Researcher: The target is an HTH arsR-type domain-containing protein from Devosiaceae, possibly just one domain of it.

Target sequence: MSTALIDHGQLTDIAEIFRLLGDPGRLRIMLCCLEEAKPVGRIAEELSLPQPSVSRHLRLLRGSRLMARERKGKQVFYRVAEDNVRSILLNAVAHLADGPRP

Starting nanobody, numbered sequentially along the chain: EVQLVESGGGLVQAGGSLRLSCAASGFDFSSGLFTWYRQAPGKEREWVAAIDEDDDAFYADSVKGRFTISRDNSKNTVYLQMNSLKPEDTAVYYCNVDIVISPTDYREYWGQGTQVTVSS

Computed backbone of the complex, before any changes:
């Protein structure tokens, strides 16, 4: 995609996505759900966070369509919304994992 | 301005029940994430129950099965029904709301608290 086709409103939206991804708490939640959808209780347990704290982050991530809410039977699950979002996260992890630390 | 006012606290014997209310104003009530917290003297504040904008409710293990959170959008009020109360439930109970204020930010607001005392 050429950056010449991105208007000012889209540029603002892209910047907001990176601001959301720039929070370690939100990153932990998204990475926790990278391979499978999980309910809030499971995410909270795996990350050792209170459920309301996880829910706060999920509300922002849903609003920008980085994560999606799915009801399956009596449970609600959260997943990374799209393959493009997954790719952003995986590429960032891959970039850092190959470099030695000084 | 956002305001949360708790009420319904008091003295009750073990095994009894109380219903706390949190009257909210100054924001779109239906869009808030509401959490009840409690704090006993000399202890850290802990969450006990929460309800989100989709009406999904969550409970701490210590109150699960005994407490029920709900809300009434017509009255802009969140409730905490507390049954089978124990002396360990004695605390000041606080209403908390999280409001999304932009695509990237939220803000917390707190009530003043209401005392619950459970005698043995």
């Amino acid at each position: 995609m050429s950056t010449a086709l991105i208007d000012h409103g889209q540029l603002t939206d892209i910047a907001e996505i990176f601001r959301l991804l720039g929070d370690p708490g939100r990153l932990r939640i998204m990475l926790c759900c990278l391979e499978e959808a999980k309910p809030v209780g499971r995410i909270a347990e795996e990350l050792s966070l209170p459920q309301p704290s996880v829910s706060r982050h999920l509300r922002l991530l849903r609003g920008s369509r980085l994560m999606a809410r799915e009801r399956k039977g009596k449970q609600v699950f959260y997943r990374v919304a799209e393959d493009n979002v997954r790719s952003i996260l995986l590429n960032a992890v891959a970039h850092l994992a190959d470099g030695p630390r000084p | 301005e956002v305001q949360l006012v708790e009420s319904g606290g008091g003295l009750v014997q073990a095994g009894g029940s109380l219903r706390l209310s949190c009257a909210a104003s100054g924001f779109d009530f239906s869009s808030g994430l509401f959490t009840w917290y409690r704090q006993a003297p000399g202890k850290e504040r802990e969450w006990v129950a929460a309800i989100d904008e989709d009406d999904d409710a969550f409970y701490a293990d210590s109150v699960k099965g005994r407490f029920t959170i709900s809300r009434d959008n017509s009255k802009n009020t969140v409730y905490l029904q507390m049954n089978s109360l124990k002396p360990e439930d004695t605390a000041v109970y606080y209403c908390n709301v999280d409001i999304v204020i932009s695509p990237t930010d939220y803000r917390e607001y707190w009530g003043q608290g209401t005392q619950v005392t459970v005698s043995s």

Modeller: All the structures and binding effects we discuss are predicted by computation, and none is measured.

Researcher: What happens when the nanobody takes Thr35Phe, Ile99Phe, Asp105Trp and Glu108Trp together?

Modeller: Computed binding goes down sharply. In the starting design, Thr35 rests against the target's Pro52, Ile99 grazes its Arg59, and Asp105 and Glu108 form salt bridges with its Arg19 and Arg56. The variant has no reliable pose. Adding bulky rings while removing acids that pair with arginines may explain this, but no edit can be singled out.

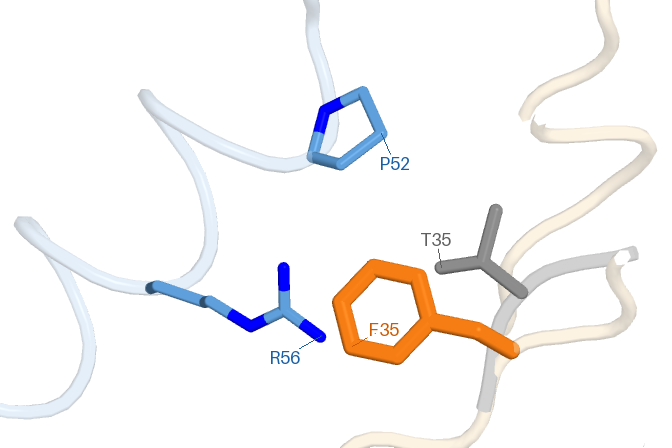
Thr35Phe beside the target's Pro52 and Arg56, with the old side chain gray, the new one orange and target residues blue. Throughout, dashed lines are the polar contacts of just the one model drawn; the discussion ignores those that don't recur across predictions.

Researcher: What about Ser31Thr in CDR1 with Pro103Gln in CDR3?

Modeller: That design ranks worse than the start. Thr31 keeps the backbone hydrogen bond to the target's Arg59. Pro103 lies against the target's Glu16, whereas Gln103 only brushes it and nearby residues, and the binder's Tyr106 loses its packing on target Leu60. A looser CDR3 is a plausible cause, though the edits are not separated.

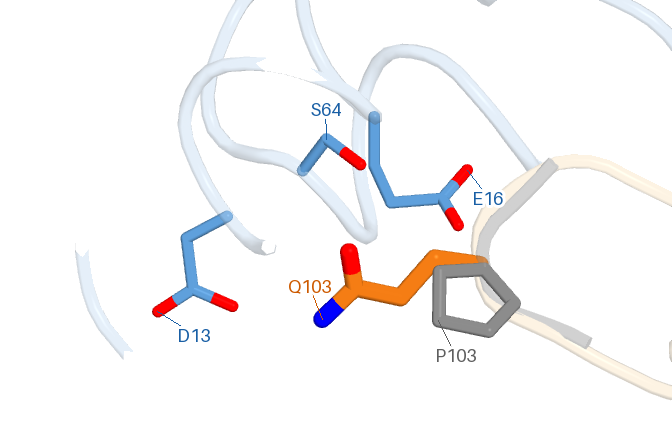
Pro103Gln with the target's Asp13, Glu16 and Ser64.

Researcher: And Ser31Tyr, Thr35Phe, Glu53Asp and Val100Tyr?

Modeller: Predicted binding is much weaker, and the nanobody cannot be placed with confidence. The original Ser31, Glu53 and Val100 all meet the target's Arg59, while Thr35 meets its Pro52. Aromatic rings could crowd these spots, and the shorter aspartate might fall short of Glu53's salt bridges with target Arg59 and Arg62.

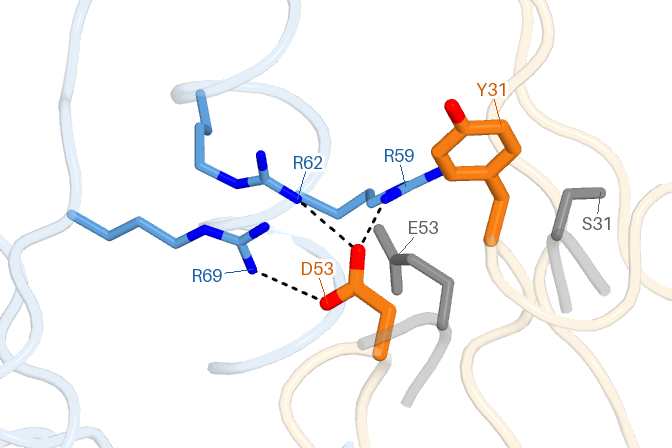
Glu53Asp and Ser31Tyr near the target's Arg59, Arg62 and Arg69.

Researcher: What does Thr35Val do alone?

Modeller: It is expected to enhance affinity, and this design becomes the running best. Both side chains in this CDR1 position sit against the target's Pro52. Valine has nearly the shape of threonine, with a methyl in place of the hydroxyl, so it probably offers the nonpolar proline ring a better partner without needing more room.

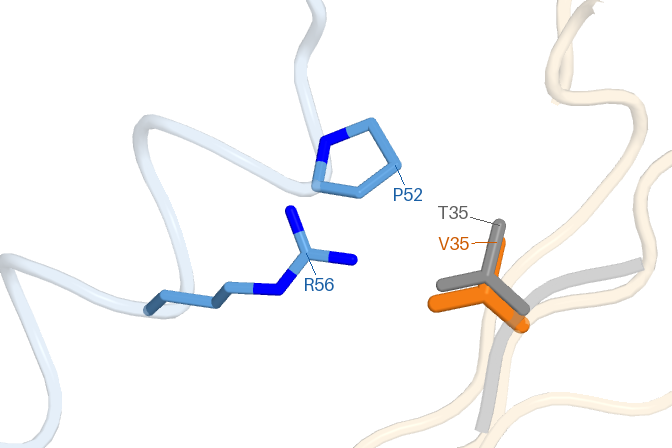
Thr35Val with the target's Pro52 and Arg56.

Researcher: With Val35 in place, how does Leu33Ile fare?

Modeller: It is predicted to diminish binding greatly. Leu33, in CDR1, lies across Ser55, Arg56 and Arg59 on a target helix, but isoleucine keeps only Arg59. The binder's Phe58 shifts from target Pro52 to Val40, and its Asp98 loses a salt bridge with Arg59, although its Ala50 gains packing on Pro52. The two side chains are isomers, so shape seems to matter: branching closer to the backbone may spoil the fit.

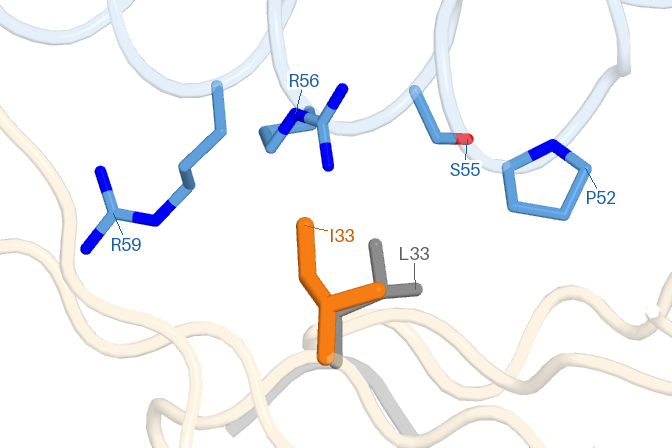
Leu33Ile with the target's Pro52, Ser55, Arg56 and Arg59.

Researcher: How about Asp105Ser in CDR3?

Modeller: Computed binding stays about the same, so the running best stands. In that design Asp105 no longer pairs with the target's Arg19 and merely skims its Leu60. Serine does likewise, which suggests the acid contributes little here.

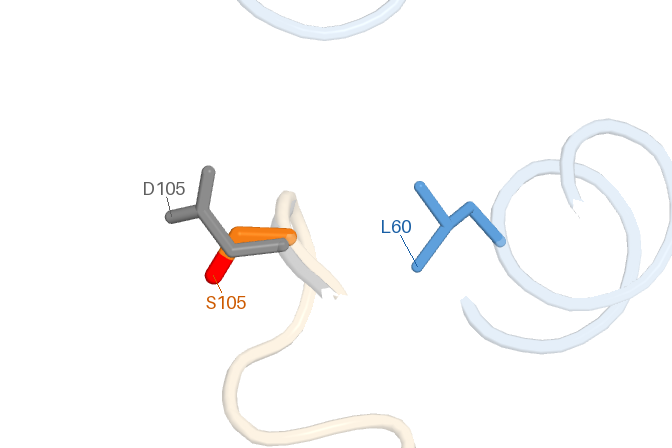
Asp105Ser beside the target's Leu60.

Researcher: And Glu53Asn in CDR2?

Modeller: It ranks about level with the running best and is not kept. Glu53's salt bridge with the target's Arg59 gives way to a faint contact, and the binder's Phe58 moves from target Pro52 to Val40. That bridge appears dispensable, perhaps because the binder's Asp98 also pairs with Arg59.

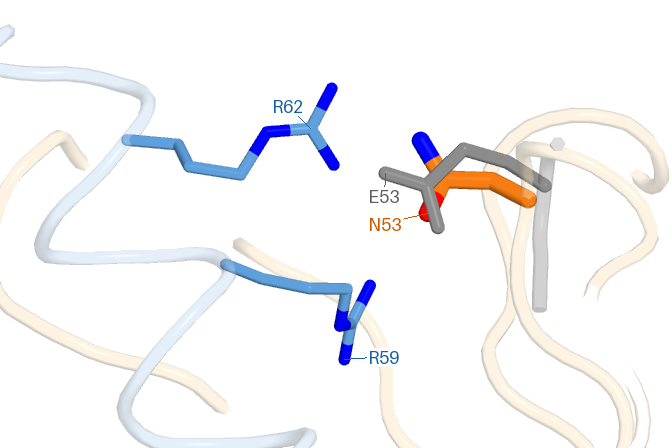
Glu53Asn with the target's Arg59 and Arg62.

Researcher: Suppose we combine Glu53Ala, Asp54Ser, Pro103Trp and Asp105Glu.

Modeller: The combination is expected to reduce affinity severely, and it yields no trustworthy pose. It removes the CDR2 acids that pair with the target's Arg59, Arg62 and Arg69, puts a large ring where Pro103 meets target Glu16, and lengthens the lightly engaged residue 105. Either the lost charge or the added bulk could be responsible.

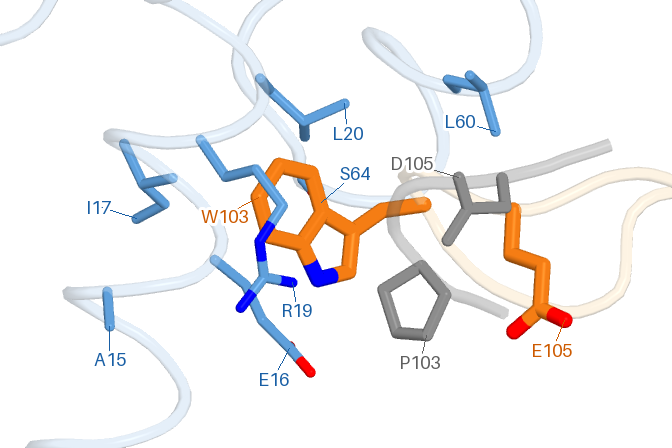
Pro103Trp and Asp105Glu, laid onto the earlier design's pose, near target residues including Glu16, Arg19, Leu20 and Leu60.

Researcher: What comes of Val35Leu, Asp54His, Asn96Ser and Glu108Val?

Modeller: The design ranks far worse, with its placement on the target unresolved. Asp54 and Glu108 can no longer supply their salt bridges, the former to target Arg62 and Arg69 and the latter to Arg56. Leucine may also be too long for Val35's place against target Pro52. Asn96 has only a glancing contact with Arg56 to lose.

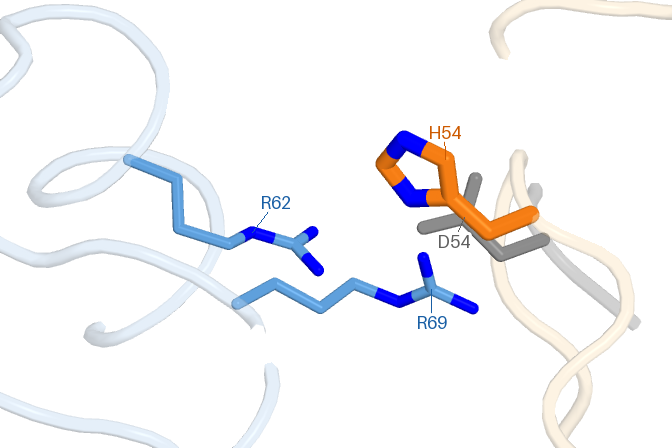
Asp54His with the target's Arg62 and Arg69.

Researcher: What about just Asp98Asn in CDR3?

Modeller: Predicted binding is essentially unchanged, and Asp98 stays. Asparagine gives up the salt bridges with the target's Arg56 and Arg59, but preserves the packing on Arg56 and the backbone hydrogen bond to Arg59. It adds a hydrogen bond to Arg59, while the binder's Asp105 regains target Arg19. A neutral group of similar shape seems able to stand in for this acid.

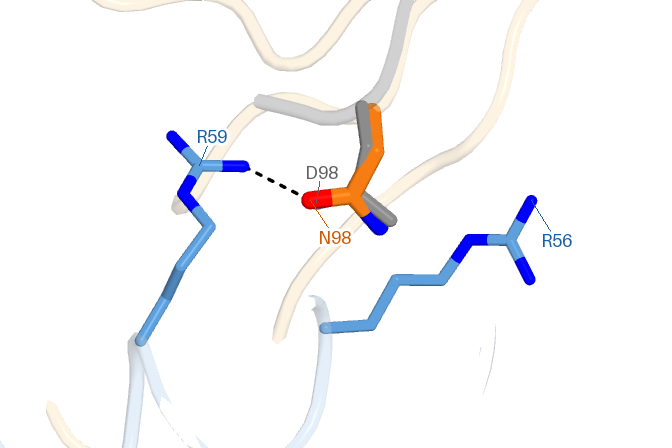
Asp98Asn with the target's Arg56 and Arg59.

Researcher: How do Asp54Glu, Phe58Tyr, Ser102Asp and Thr104Asn work together?

Modeller: Computed binding drops steeply, although many contacts survive. Glu54 retains the salt bridges with target Arg62 and Arg69, and residue 102 still only grazes target Leu60. Where Phe58 covers the target's Gln51, Pro52 and Ser55, tyrosine covers Val40 and Gln51. Asn104 keeps threonine's packing on target Arg19 and Leu20 and hydrogen bonds to Glu16 instead of packing on it, while the binder's Pro103 comes away from Glu16. These shifts do not clearly account for so large a fall.

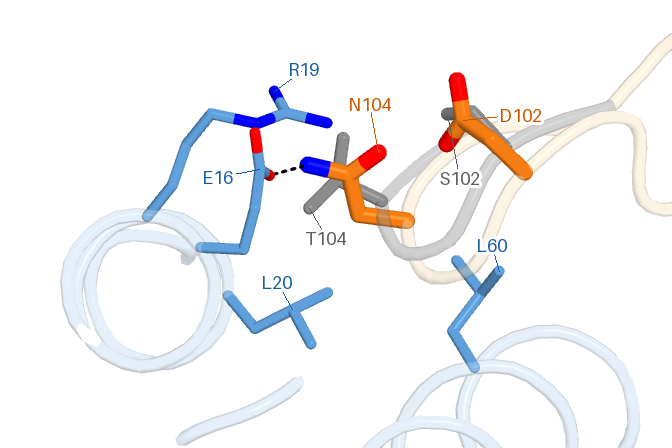
Thr104Asn and Ser102Asp with the target's Glu16, Arg19, Leu20 and Leu60.

Researcher: And Leu33Asp, Phe58Leu, Pro103Asn and Asp105Thr?

Modeller: Predicted binding is far weaker. Asp33 gains a salt bridge with the target's Arg59 but abandons its Ser55 and Arg56. Leu58 trades target Pro52 and Ser55 for Val40, and the binder's Asp98 loses its backbone hydrogen bond to Arg59. Asn103 replaces packing on target Glu16 with a hydrogen bond, and residue 105 remains peripheral. The new polar contacts probably cannot repay the lost fit along the helix.

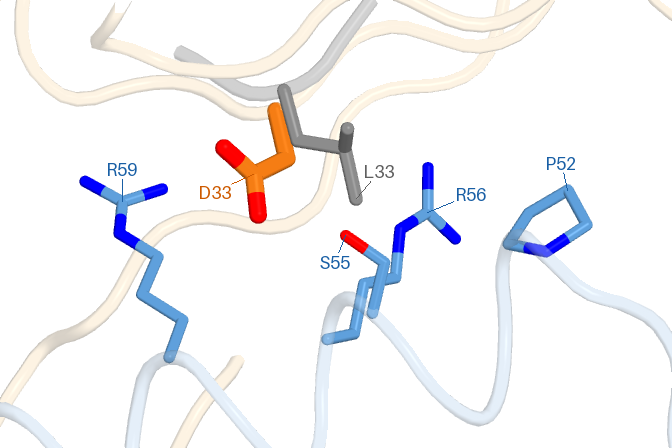
Leu33Asp with the target's Pro52, Ser55, Arg56 and Arg59.

Researcher: What happens with Asp54Tyr, Val100Ile, Pro103Arg and Tyr106Thr?

Modeller: This set is predicted to boost binding, and it becomes the running best. Arg103 keeps proline's packing on the target's Glu16 and adds salt bridges with its Asp13 and Glu16. Tyr54 lies against target Arg62 and Arg69 in place of aspartate's salt bridges, an arrangement that suits an aromatic ring. Ile100 holds target Arg59 but loses Leu60, while Thr106 holds Leu60 but loses Arg56. Matching the acidic patch is an appealing explanation, but the credit belongs to the whole set.

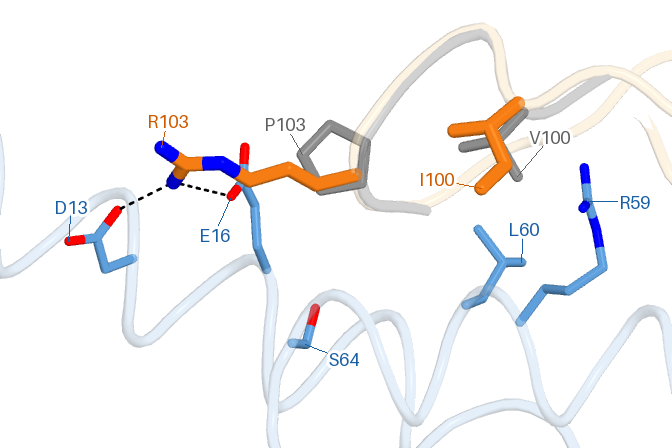
Pro103Arg and Val100Ile with the target's Asp13, Glu16, Arg59, Leu60 and Ser64.

Researcher: From there, what do Ala50Gly and Thr106Ser do?

Modeller: Computed binding goes up, making this the new running best. Ala50, in CDR2, only skims the target's Pro52, and glycine makes no lasting contact. Ser106 mostly withdraws from target Leu60, and the binder's Ile100 now packs there. The smaller side chains may let their neighbours settle closer, though neither edit is tested alone.

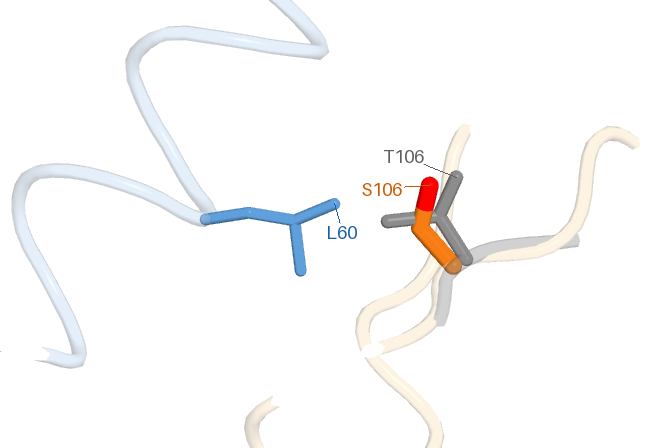
Thr106Ser beside the target's Leu60.

Researcher: How about Leu33Gly with Val35Ala?

Modeller: That pair is expected to reduce affinity greatly. Gly33 keeps just a trace of contact with the target's Arg59, leaving its Ser55 and Arg56, and Ala35 no longer holds its Pro52. The binder's Phe58 also slips from Pro52 to target Val40, and its Tyr54 loses a hydrogen bond to target Arg62. The binder's Asp56 gains packing on target Val76, but that apparently cannot offset hollowing out the CDR1 surface.

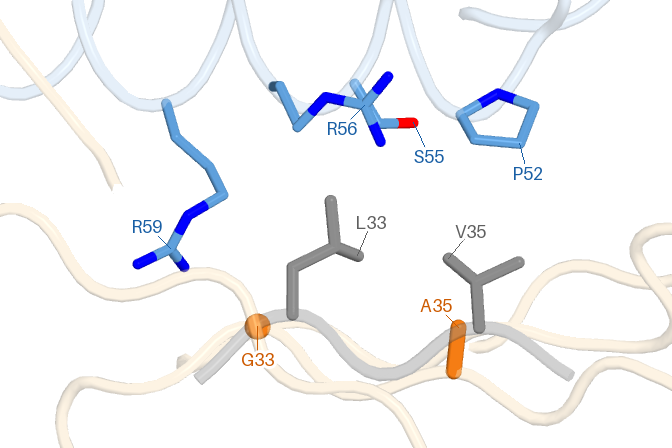
Leu33Gly and Val35Ala with the target's Pro52, Ser55, Arg56 and Arg59.

Researcher: And Gly32Asn, Leu33Tyr, Val35Asp and Asp98Thr?

Modeller: The design ranks far below the running best, and no dependable pose emerges. Gly32 has little contact with the target's Arg59, but Leu33 and Asp98 both engage its Arg56 and Arg59. Tyrosine may overfill Leu33's space, threonine may disturb Asp98's bonds, and aspartate puts a charge where Val35 meets the nonpolar target Pro52. Their individual effects are unknown.

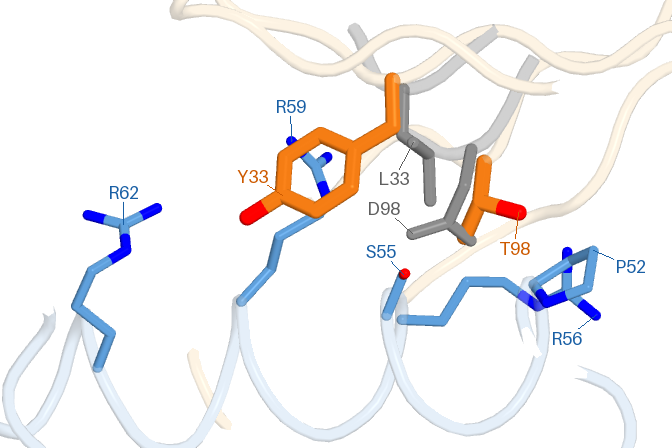
Leu33Tyr and Asp98Thr, laid onto the earlier design's pose, with the target's Pro52, Ser55, Arg56, Arg59 and Arg62.

Researcher: Which design is best overall?

Modeller: It is the one carrying Thr35Val, Ala50Gly, Asp54Tyr, Val100Ile, Pro103Arg and Tyr106Ser. It ranks far better than the start, and its interface is predicted with confidence.

Final sequence: EVQLVESGGGLVQAGGSLRLSCAASGFDFSSGLFVWYRQAPGKEREWVAGIDEYDDAFYADSVKGRFTISRDNSKNTVYLQMNSLKPEDTAVYYCNVDIIISRTDSREYWGQGTQVTVSS

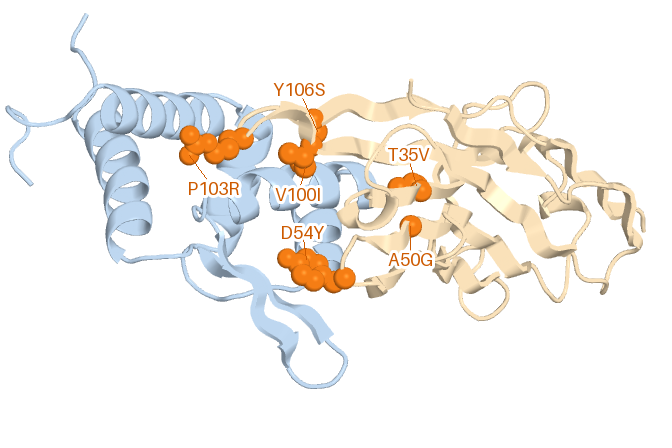
The whole final complex, with the target pale blue, the binder pale orange and side chains that differ from the start as orange spheres.

Researcher: So what does this target want from a binder?

Modeller: The predictions favor a close nonpolar fit along the target helix from Gln51 to Leu60. The binder's Leu33 spans Ser55, Arg56 and Arg59, its Val35, Phe58 and framework Trp47 surround Pro52, and its Ile100 covers Arg59 and Leu60. Single edits give the clearest evidence, supporting leucine at 33 and valine at 35.

Around that core, the favored design meets the target's arginines with acids at binder positions 53, 56, 98 and 108, a tyrosine at 54 and the backbone of Ser31. Asparagine is tolerated at either 53 or 98. The target's Asp13 and Glu16 get a positive partner in Arg103, with the binder's Thr104 resting on target Glu16, Arg19 and Leu20. Small residues suffice at binder positions 50, 105 and 106.

The predictions argue against reshaping Leu33, even to isoleucine. With less certainty, since those edits come in groups, they also argue against shrinking, enlarging or charging Val35, replacing Phe58, and removing several acids without giving the target's arginines other partners.